# Substitutions at the interface of a nanobody and a ubiquitin-like protease domain

## The starting complex

The starting design is a 125-residue nanobody (VHH), modelled against a ubiquitin-like protease family profile domain-containing protein from Eurotiomycetidae.

Target sequence: MGPMIYLAIFSNGPRSAHWAIFVPEAGNPQNPQKGKLIHVTGNPVTGFFLQFKRNYDFTQTRTAHEIIPLTEIDERLVSNPQSTNAPPTNDTTARDQLESVATVVNPPGRSPNPFDTAAPNCQTWIRWYVGELVRRDLVLEAANEVLDNARQNFA

Starting nanobody: EVQLVESGGGLVQPGGSLRLSCAASGVTSSISVMGWFRQAPGKGREFVATHYSSSSSSRTNYADSVKGRFTISRDNAGNSVYLQMNSLRAEDTAVYYCLFHDLGGTEVVDDYEYWGQGTQVTVSS

The predicted pose of the binder on its target:
């Protein structure tokens, strides 16, 4: 029985909701509120860029959000020690196997037509990332079903 | 909070060169995109070049119409961006706008795009 990782879904104004993978701190309580996020940032005008958010705390955000279970993973794939009083930070350097897979899944580039509603976005990358995890047998295929049923708009 | 100050536009003959500068103040993030878009009379704003910077990497991107003629660069702190424009042509005539897009904020979903007021580039014989 390995730790649960989550899909975090954030309100994004009039645009499609923003998706991120949430990995709670080790020693996780039943309602996890702090940990790391794995996602891409940016937009179709500039392109997207891999980002790891460290020491992220859902109790400190004013952005409306929903956190849903995605899948259990082998505890050996994650390294997410609890950080006391450390401020949130951002980086792009992988610290465990889960994050290492993220570094080889290319984010969407700048879109030639960034106003096309079908332009690749952060949800697109999350599907690519989870798909790669499934392909490597690191998570179960059921994770794709969670993404297929997850809300794409937050209104 | 972020403010952009553009400079370096002007009138130049075909084949000439100009260097645009954009200084950003109020920047608190080490992860951002800076760049240039341009708008010719009667046309929409079009992509010219961008420079993505993080603490560990950078990446540039250019419109096909300017590749080989324009070079984007950025200072080490990432507070200023430059566009070296060589071999200028009449079709490069436009107002050039500086872009700053903060990607390193503490909120997950922040679309902090900042635009300068623009600087005019005129290529005329």
């Amino acid at each position: 029985m390995g730790p649960m990782i989550y899909l975090a879904i954030f309100s994004n104004g009039p645009r499609s909701a923003h998706w991120a993978i949430f990995v709670p701190e080790a020693g996780n309580p039943q309602n996890p509120q702090k940990g790391k996020l794995i996602h891409v940032t940016g937009n179709p005008v500039t392109g997207f860029f891999l980002q790891f958010k460290r020491n992220y705390d859902f109790t400190q955000t004013r952005t409306a959000h929903e956190i849903i279970p995605l899948t259990e993973i082998d505890e050996r794939l994650v390294s997410n020690p609890q950080s006391t009083n450390a401020p949130p930070t951002n980086d792009t350097t992988a610290r465990d196997q889960l994050e290492s897979v993220a570094t080889v899944v290319n984010p969407p580039g700048r879109s030639p037509n960034p106003f096309d509603t079908a332009a690749p976005n952060c949800q697109t990358w999350i599907r690519w990332y989870v798909g790669e995890l499934v392909r490597r047998d690191l998570v179960l295929e059921a994770a794709n079903e969670v993404l297929d049923n997850a809300r794409q708009n937050f209104a | 909070e972020v403010q952009l100050v553009e400079s370096g536009g002007g009138l130049v003959q075909p084949g000439g060169s100009l260097r645009l500068s954009c200084a950003a103040s109020g920047v608190t993030s080490s992860i951002s995109v800076m760049g240039w878009f341009r708008q010719a009379p009667g046309k929409g704003r079009e992509f010219v070049a961008t420079h993505y910077s993080s603490s560990s990497s950078s990446r540039t991107n250019y419109a096909d119409s300017v590749k080989g003629r324009f070079t984007i660069s950025r200072d080490n702190a990432g507070n200023s961006v430059y566009l070296q424009m060589n071999s200028l042509r009449a079709e490069d005539t436009a107002v050039y706008y500086c872009l700053f897009h903060d990607l390193g904020g503490t909120e997950v979903v922040d679309d902090y795009e900042y635009w300068g007021q623009g600087t005019q580039v005129t290529v005329s014989s």

Numbering is sequential along each chain and follows no antibody scheme. Of the three binding loops, CDR3 reaches furthest, lying across the target's strands at Phe10, His18, Thr41 and Lys53 and hydrogen bonding to its Thr61 and Thr63. CDR1 touches target Asn90, all three loops meet target Phe49, and the framework rests against target Val45 and Arg110.

All structures and binding outcomes here are predictions from modelled complexes, not measurements. Each round is compared with the parent, the best design up to that point.

## CDR3 near target Thr61, and CDR2 on target Phe49

Round 1 changes CDR3 threonine 106 to tyrosine. Predicted target engagement improves, and the variant becomes the parent. Threonine only grazes the target, whereas tyrosine packs against its Tyr56, Gln60, Thr61 and Pro88 and hydrogen bonds to its Asp57 backbone. The binder also gains bonds from the residue 106 backbone to target Lys53 and from Glu107 to the target's Arg62 backbone, so the benefit need not come from the ring itself.

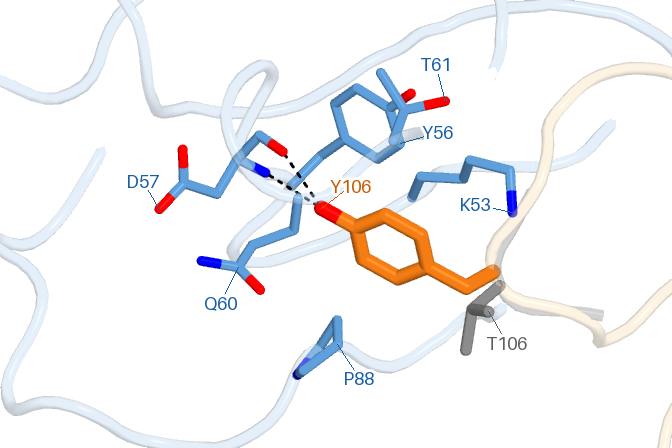
Threonine 106 to tyrosine beside target Lys53, Tyr56, Asp57, Gln60, Thr61 and Pro88, with the old side chain gray, the new one orange and target residues blue. Here and below, any dashes link polar atoms that lie close in one sampled model; only those that persist from model to model count as bonds in the text.

Round 2 changes CDR2 tyrosine 52 to glutamate. The variant is predicted to be affinity-lowering and is set aside. Both residues touch target Phe49, but a carboxylate is probably a poor partner for that nonpolar ring. Despite small gains in CDR3, binder Ser56 loses its hydrogen bond to target Thr92, and binder Arg59 leaves Phe49.

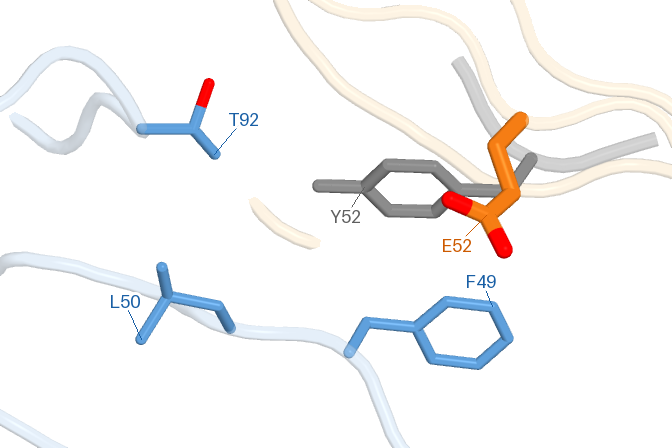
Tyrosine 52 to glutamate, with target Phe49, Leu50 and Thr92.

Round 3 combines CDR1 isoleucine 31 to tyrosine with CDR3 glutamate 107 to glutamine. Should these be adopted, the target is expected to be held more weakly, so the parent stands. Tyr31 extends the packing from target Asn90 to Asp91 and bonds to the Asn90 backbone. Gln107, however, gives up glutamate's hydrogen bonds to target Thr61, Arg62 and Thr63, offering only a backbone bond to Lys53, and binder residues 104 to 106 lose backbone bonds. The disrupted CDR3 network is a plausible cause, though neither substitution is isolated.

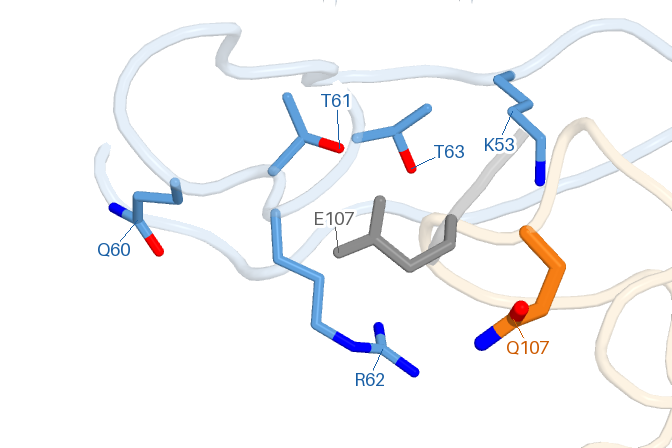
Glutamate 107 to glutamine, with target Lys53, Thr61, Arg62 and Thr63.

Round 4 changes tyrosine 52 to methionine. What this produces is weaker predicted binding, and it is not kept. Methionine still packs against target Phe49, yet binder Ser56 again loses target Thr92. Hydrophobicity alone seems insufficient: a rigid ring may both suit Phe49 and hold CDR2 in place.

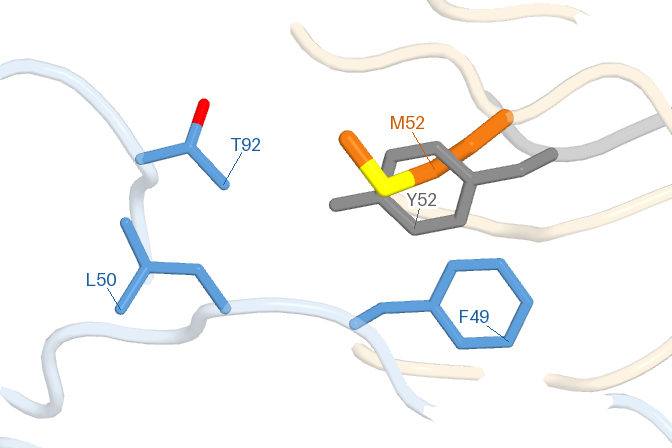
Tyrosine 52 to methionine, with target Phe49, Leu50 and Thr92.

Round 5 changes glutamate 107 to leucine. The substitution sharply reduces predicted affinity and is dropped. The modelling finds no reliable placement for this variant, so its contacts cannot be read. Leucine's side chain cannot accept the hydrogen bonds that glutamate receives from the target's Thr61–Thr63 loop, which suggests that they anchor CDR3.

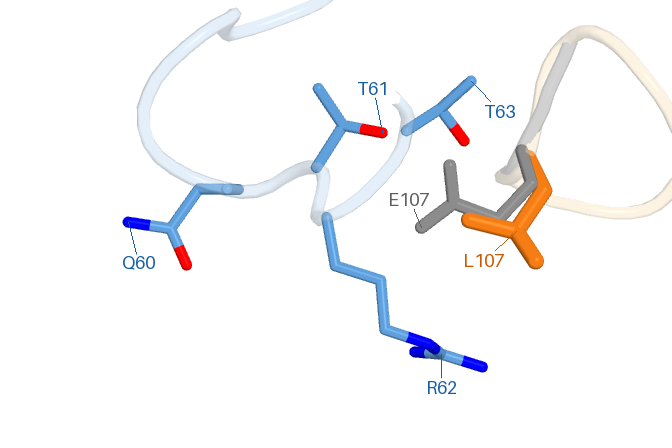
Glutamate 107 to leucine, with target Gln60, Thr61, Arg62 and Thr63.

## CDR1 and the target surface around Asn90

Round 6 pairs isoleucine 31 to valine with CDR3 leucine 103 to isoleucine. The variant is predicted to associate less readily than the parent, which is retained. Ile103 preserves leucine's packing on target Thr41 and Phe49 and its backbone bond to Gln51. The shorter Val31 loses target Asn90 and finds no stable partner, and the bond from binder Ser56 to target Thr92 disappears, although new packing forms around target Val45. Lost reach at position 31 may contribute, but the two effects cannot be separated.

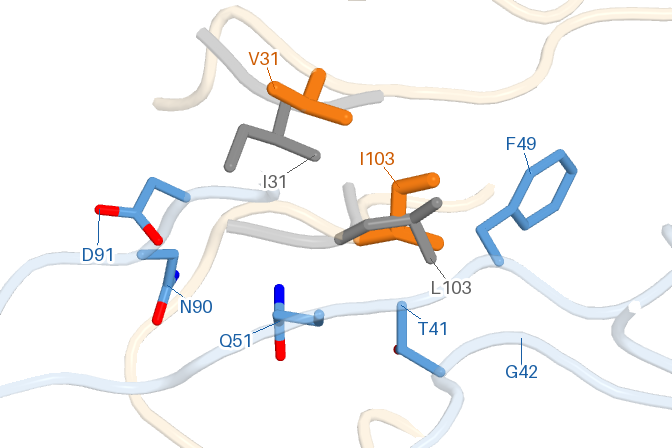
Leucine 103 to isoleucine and isoleucine 31 to valine, with target Thr41, Phe49, Gln51 and Asn90.

Round 7 changes isoleucine 31 to phenylalanine. Predicted engagement improves, giving a new parent. Where isoleucine meets only target Asn90, the ring covers Asn90, Asp91 and Thr92. Even polar residues offer carbon surfaces to pack against, and the broader coverage probably outweighs the loss of a backbone bond from binder Gly105 to Asn90. Binder Val108 also picks up target His39.

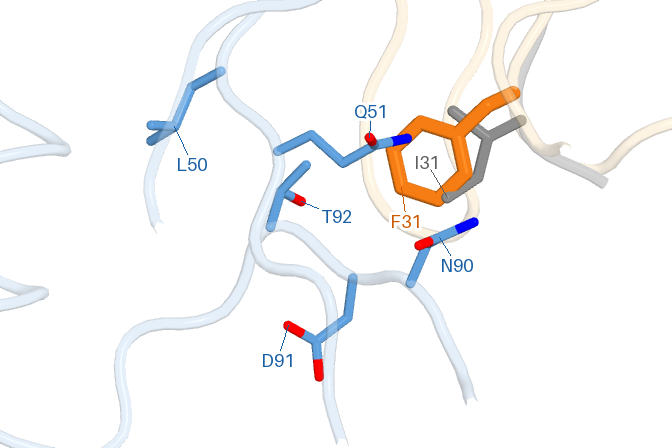
Isoleucine 31 to phenylalanine, with target Asn90, Asp91 and Thr92.

Round 8 joins phenylalanine 31 to tryptophan with CDR3 glycine 105 to tyrosine. The pair is classed as affinity-lowering in the prediction and is discarded. Trp31 reaches the same target residues as phenylalanine. Tyr105 keeps the backbone bond to target Lys53 and adds a bond to Arg62, while binder Val109 slips off target His18. The contacts do not clearly explain the decline; extra bulk or the loss of glycine's flexibility may matter.

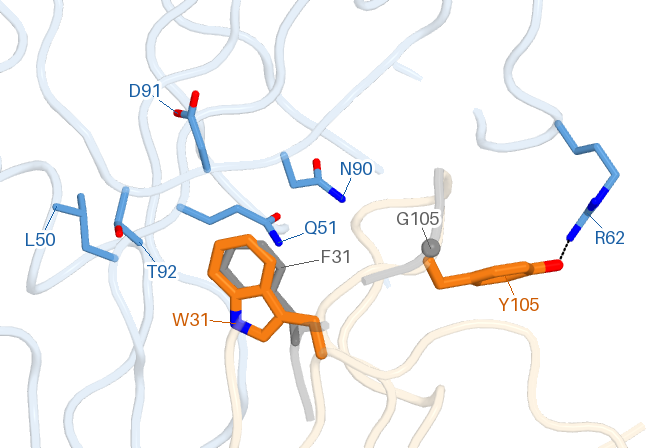
Phenylalanine 31 to tryptophan and glycine 105 to tyrosine, with target Arg62, Asn90, Asp91 and Thr92.

Round 9 changes phenylalanine 31 to proline. Were this adopted, the target would be held much more weakly according to the prediction, so Phe31 stays. Proline makes no lasting contact with the target's Asn90–Thr92 patch and may also distort CDR1. Binder Gly105 regains its bond to Asn90, which apparently does not compensate.

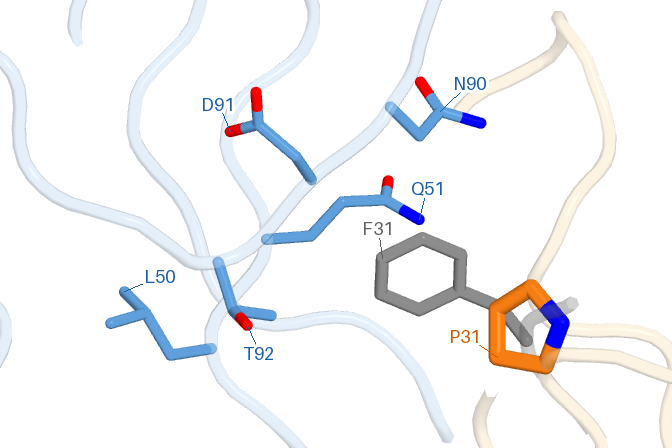
Phenylalanine 31 to proline, with target Asn90, Asp91 and Thr92.

## Along the target's strands and adjoining loops

Round 10 combines CDR2 arginine 59 to glutamine with CDR3 histidine 101 to leucine. Together they produce tighter predicted binding, and both enter the parent. Gln59 only brushes target Phe49, against which arginine packs. Leu101 trades histidine's contacts with target Gly42 and Asn43, including a hydrogen bond, for packing on Thr46. Leucine may suit that threonine's methyl group, or removing a charge near Phe49 may help, but neither substitution can be credited alone.

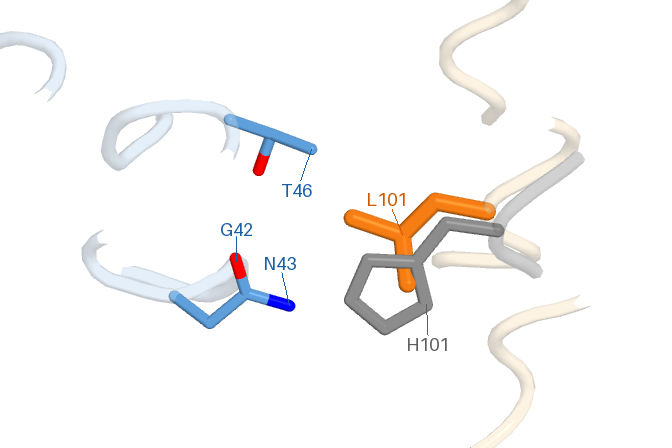
Histidine 101 to leucine, with target Gly42, Asn43 and Thr46.

Round 11 changes CDR3 valine 108 to proline. The substitution is neutral with respect to predicted affinity, and the parent is unchanged. Proline keeps target Phe10 and gains Tyr56 but leaves His18, His39 and Lys53, while binder Val109 loses target Thr63. This largely aromatic pocket seems to accept either compact, nonpolar residue.

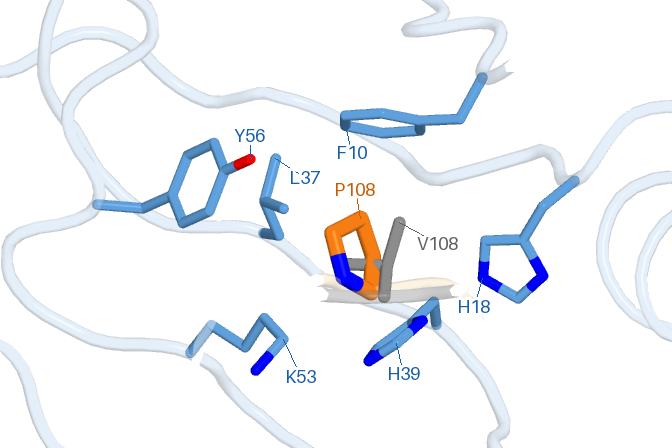
Valine 108 to proline, with target Phe10, His18, His39, Lys53 and Tyr56.

Round 12 makes two CDR3 substitutions, leucine 99 to tyrosine and tyrosine 106 to lysine. The variant is expected to associate about as readily as the parent and does not replace it. Tyr99 packs against target Thr46, which leucine scarcely reaches, while Lys106 retains only target Pro88 from tyrosine's many partners. Either a gain offsets a loss, or the ring at 106 contributes less than its contacts suggest.

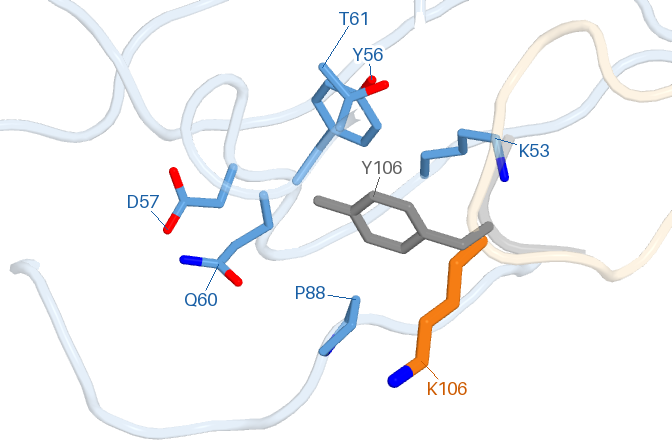
Tyrosine 106 to lysine, with target Tyr56, Asp57, Gln60, Thr61 and Pro88.

Round 13 pairs phenylalanine 31 to leucine with valine 108 to phenylalanine. Predicted engagement falls steeply, and neither is kept. Leu31 leaves the target's Asn90–Thr92 patch for Gln51. Phe108 adds target Leu37 and Tyr56 to valine's partners, but its binder neighbours suffer: Tyr106 loses its backbone bond to target Lys53, and Val109 loses target His18. Crowding in the pocket, lost CDR1 coverage or both could be responsible.

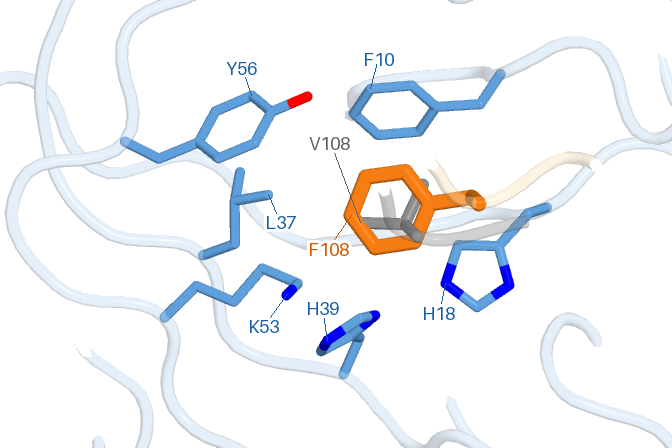
Valine 108 to phenylalanine, with target Phe10, His18, Leu37, His39, Lys53 and Tyr56.

## Contacts across the three loops

Round 14 combines tyrosine 52 to phenylalanine, valine 108 to proline and CDR3 valine 109 to threonine. The set is predicted to be affinity-enhancing and becomes the parent. Phe52 keeps a ring on target Phe49, while binder Ser54 and Ser56 gain hydrogen bonds to target Thr92 and Thr93, respectively, and binder Phe31 reaches target Gln51. Pro108 exchanges the target's His18 and His39 for Leu37 and Tyr56. Thr109 leaves target Thr63 but stays on Asn12 and His18, polar neighbours that may suit its hydroxyl. Since proline alone is neutral, the gain probably involves the other substitutions or their combination.

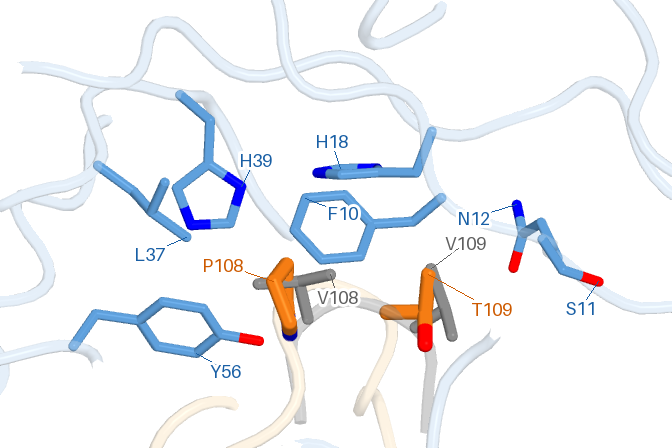
Valine 108 to proline and valine 109 to threonine, with target Phe10, Asn12, His18, Leu37 and Tyr56.

Round 15 combines phenylalanine 31 to isoleucine, phenylalanine 52 to valine and glutamine 59 to tyrosine. If adopted, these are expected to leave the target far more weakly held, so the parent remains. Ile31 keeps target Asn90 and Asp91 but loses Gln51 and Thr92. Val52 still touches target Phe49, and Tyr59, like glutamine, hardly does. A new salt bridge from binder Asp110 to target Arg62 does not rescue the variant. Removing two rings is a likely cause, consistent with earlier single substitutions at 31 and 52.

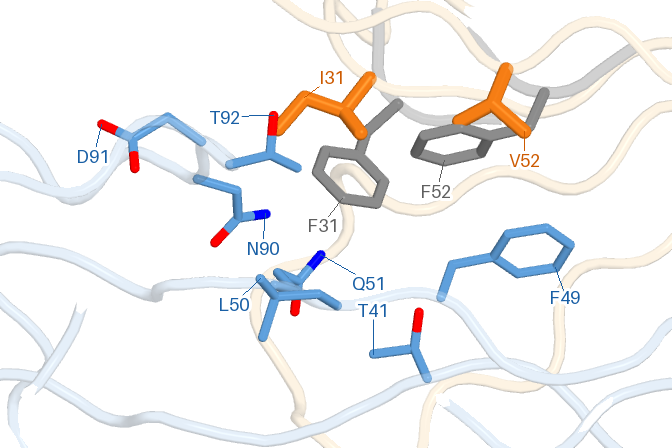
Phenylalanine 31 to isoleucine and phenylalanine 52 to valine, with target Phe49, Gln51, Asn90, Asp91 and Thr92.

Round 16 changes tyrosine 106 to alanine. The result is essentially unaltered predicted binding, and the parent keeps tyrosine. Alanine retains the backbone bond to target Lys53 but loses Tyr56, Asp57, Gln60 and Pro88. New interactions, from binder Glu107 to target Tyr56 and from binder Asp110 to target Arg62, may compensate. The ring thus appears dispensable in this parent, and its packing alone does not readily explain round 1.

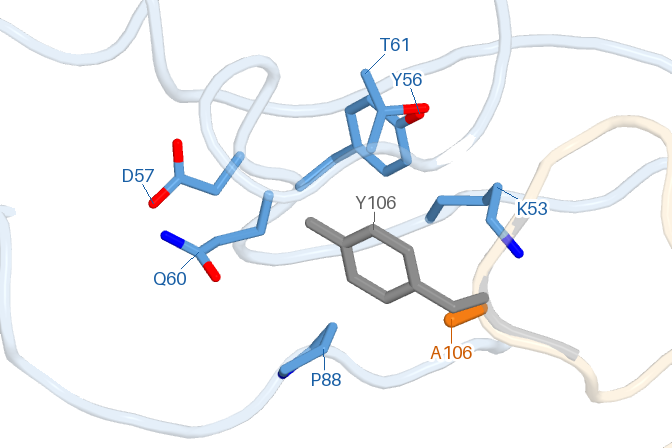
Tyrosine 106 to alanine, with target Lys53, Tyr56, Asp57, Gln60 and Pro88.

## The assembled interface

The best design overall comes from round 14 and carries the new residues Phe31, Phe52, Gln59, Leu101, Tyr106, Pro108 and Thr109. It is predicted to bind far better than the starting nanobody, and its interface is modelled with confidence.

Final nanobody: EVQLVESGGGLVQPGGSLRLSCAASGVTSSFSVMGWFRQAPGKGREFVATHFSSSSSSQTNYADSVKGRFTISRDNAGNSVYLQMNSLRAEDTAVYYCLFLDLGGYEPTDDYEYWGQGTQVTVSS

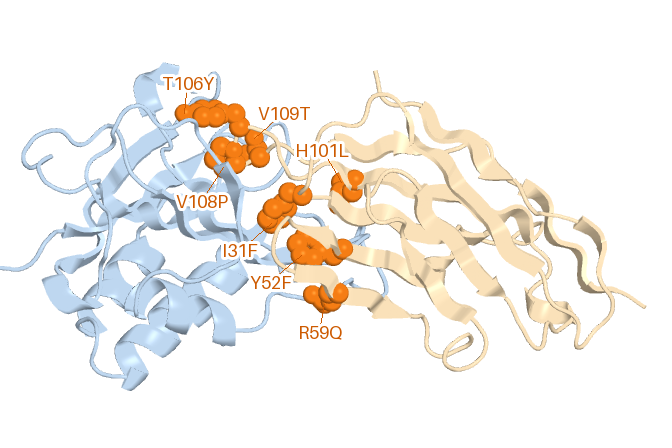
The whole final complex, with the target pale blue, the binder pale orange and side chains that differ from the start shown as orange spheres.

## What the target wants from a binder

The predictions favor two aromatic contacts and a polar anchor. Phenylalanine at binder position 31 covers target Gln51 and Asn90–Thr92. Phenylalanine or tyrosine at 52 rests on target Phe49, with nearby CDR2 serines hydrogen bonding to the target's Thr92 and Thr93. Glutamate at 107 bonds to the target's Thr61–Thr63 loop and, in the final model, forms a salt bridge with its Arg62.

Around these, the favored design places Leu101 on target Thr46 and Leu103 on target Thr41 and Phe49, while binder Gly104 and Gly105 make backbone bonds to target Asn90 and Lys53. Binder position 108 accepts a compact valine or proline in the pocket by target Phe10. Position 106 is permissive, and Gln59, Leu101 and Thr109 are supported only in combinations.

The predictions argue against proline at 31, glutamate or methionine at 52, and leucine at 107. Aliphatic replacements for Phe31, glutamine at 107 and large rings at 105 or 108 also warrant caution, although they occur only alongside other substitutions. Added contacts do not by themselves predict tighter binding, particularly when the surrounding loop gives up its own.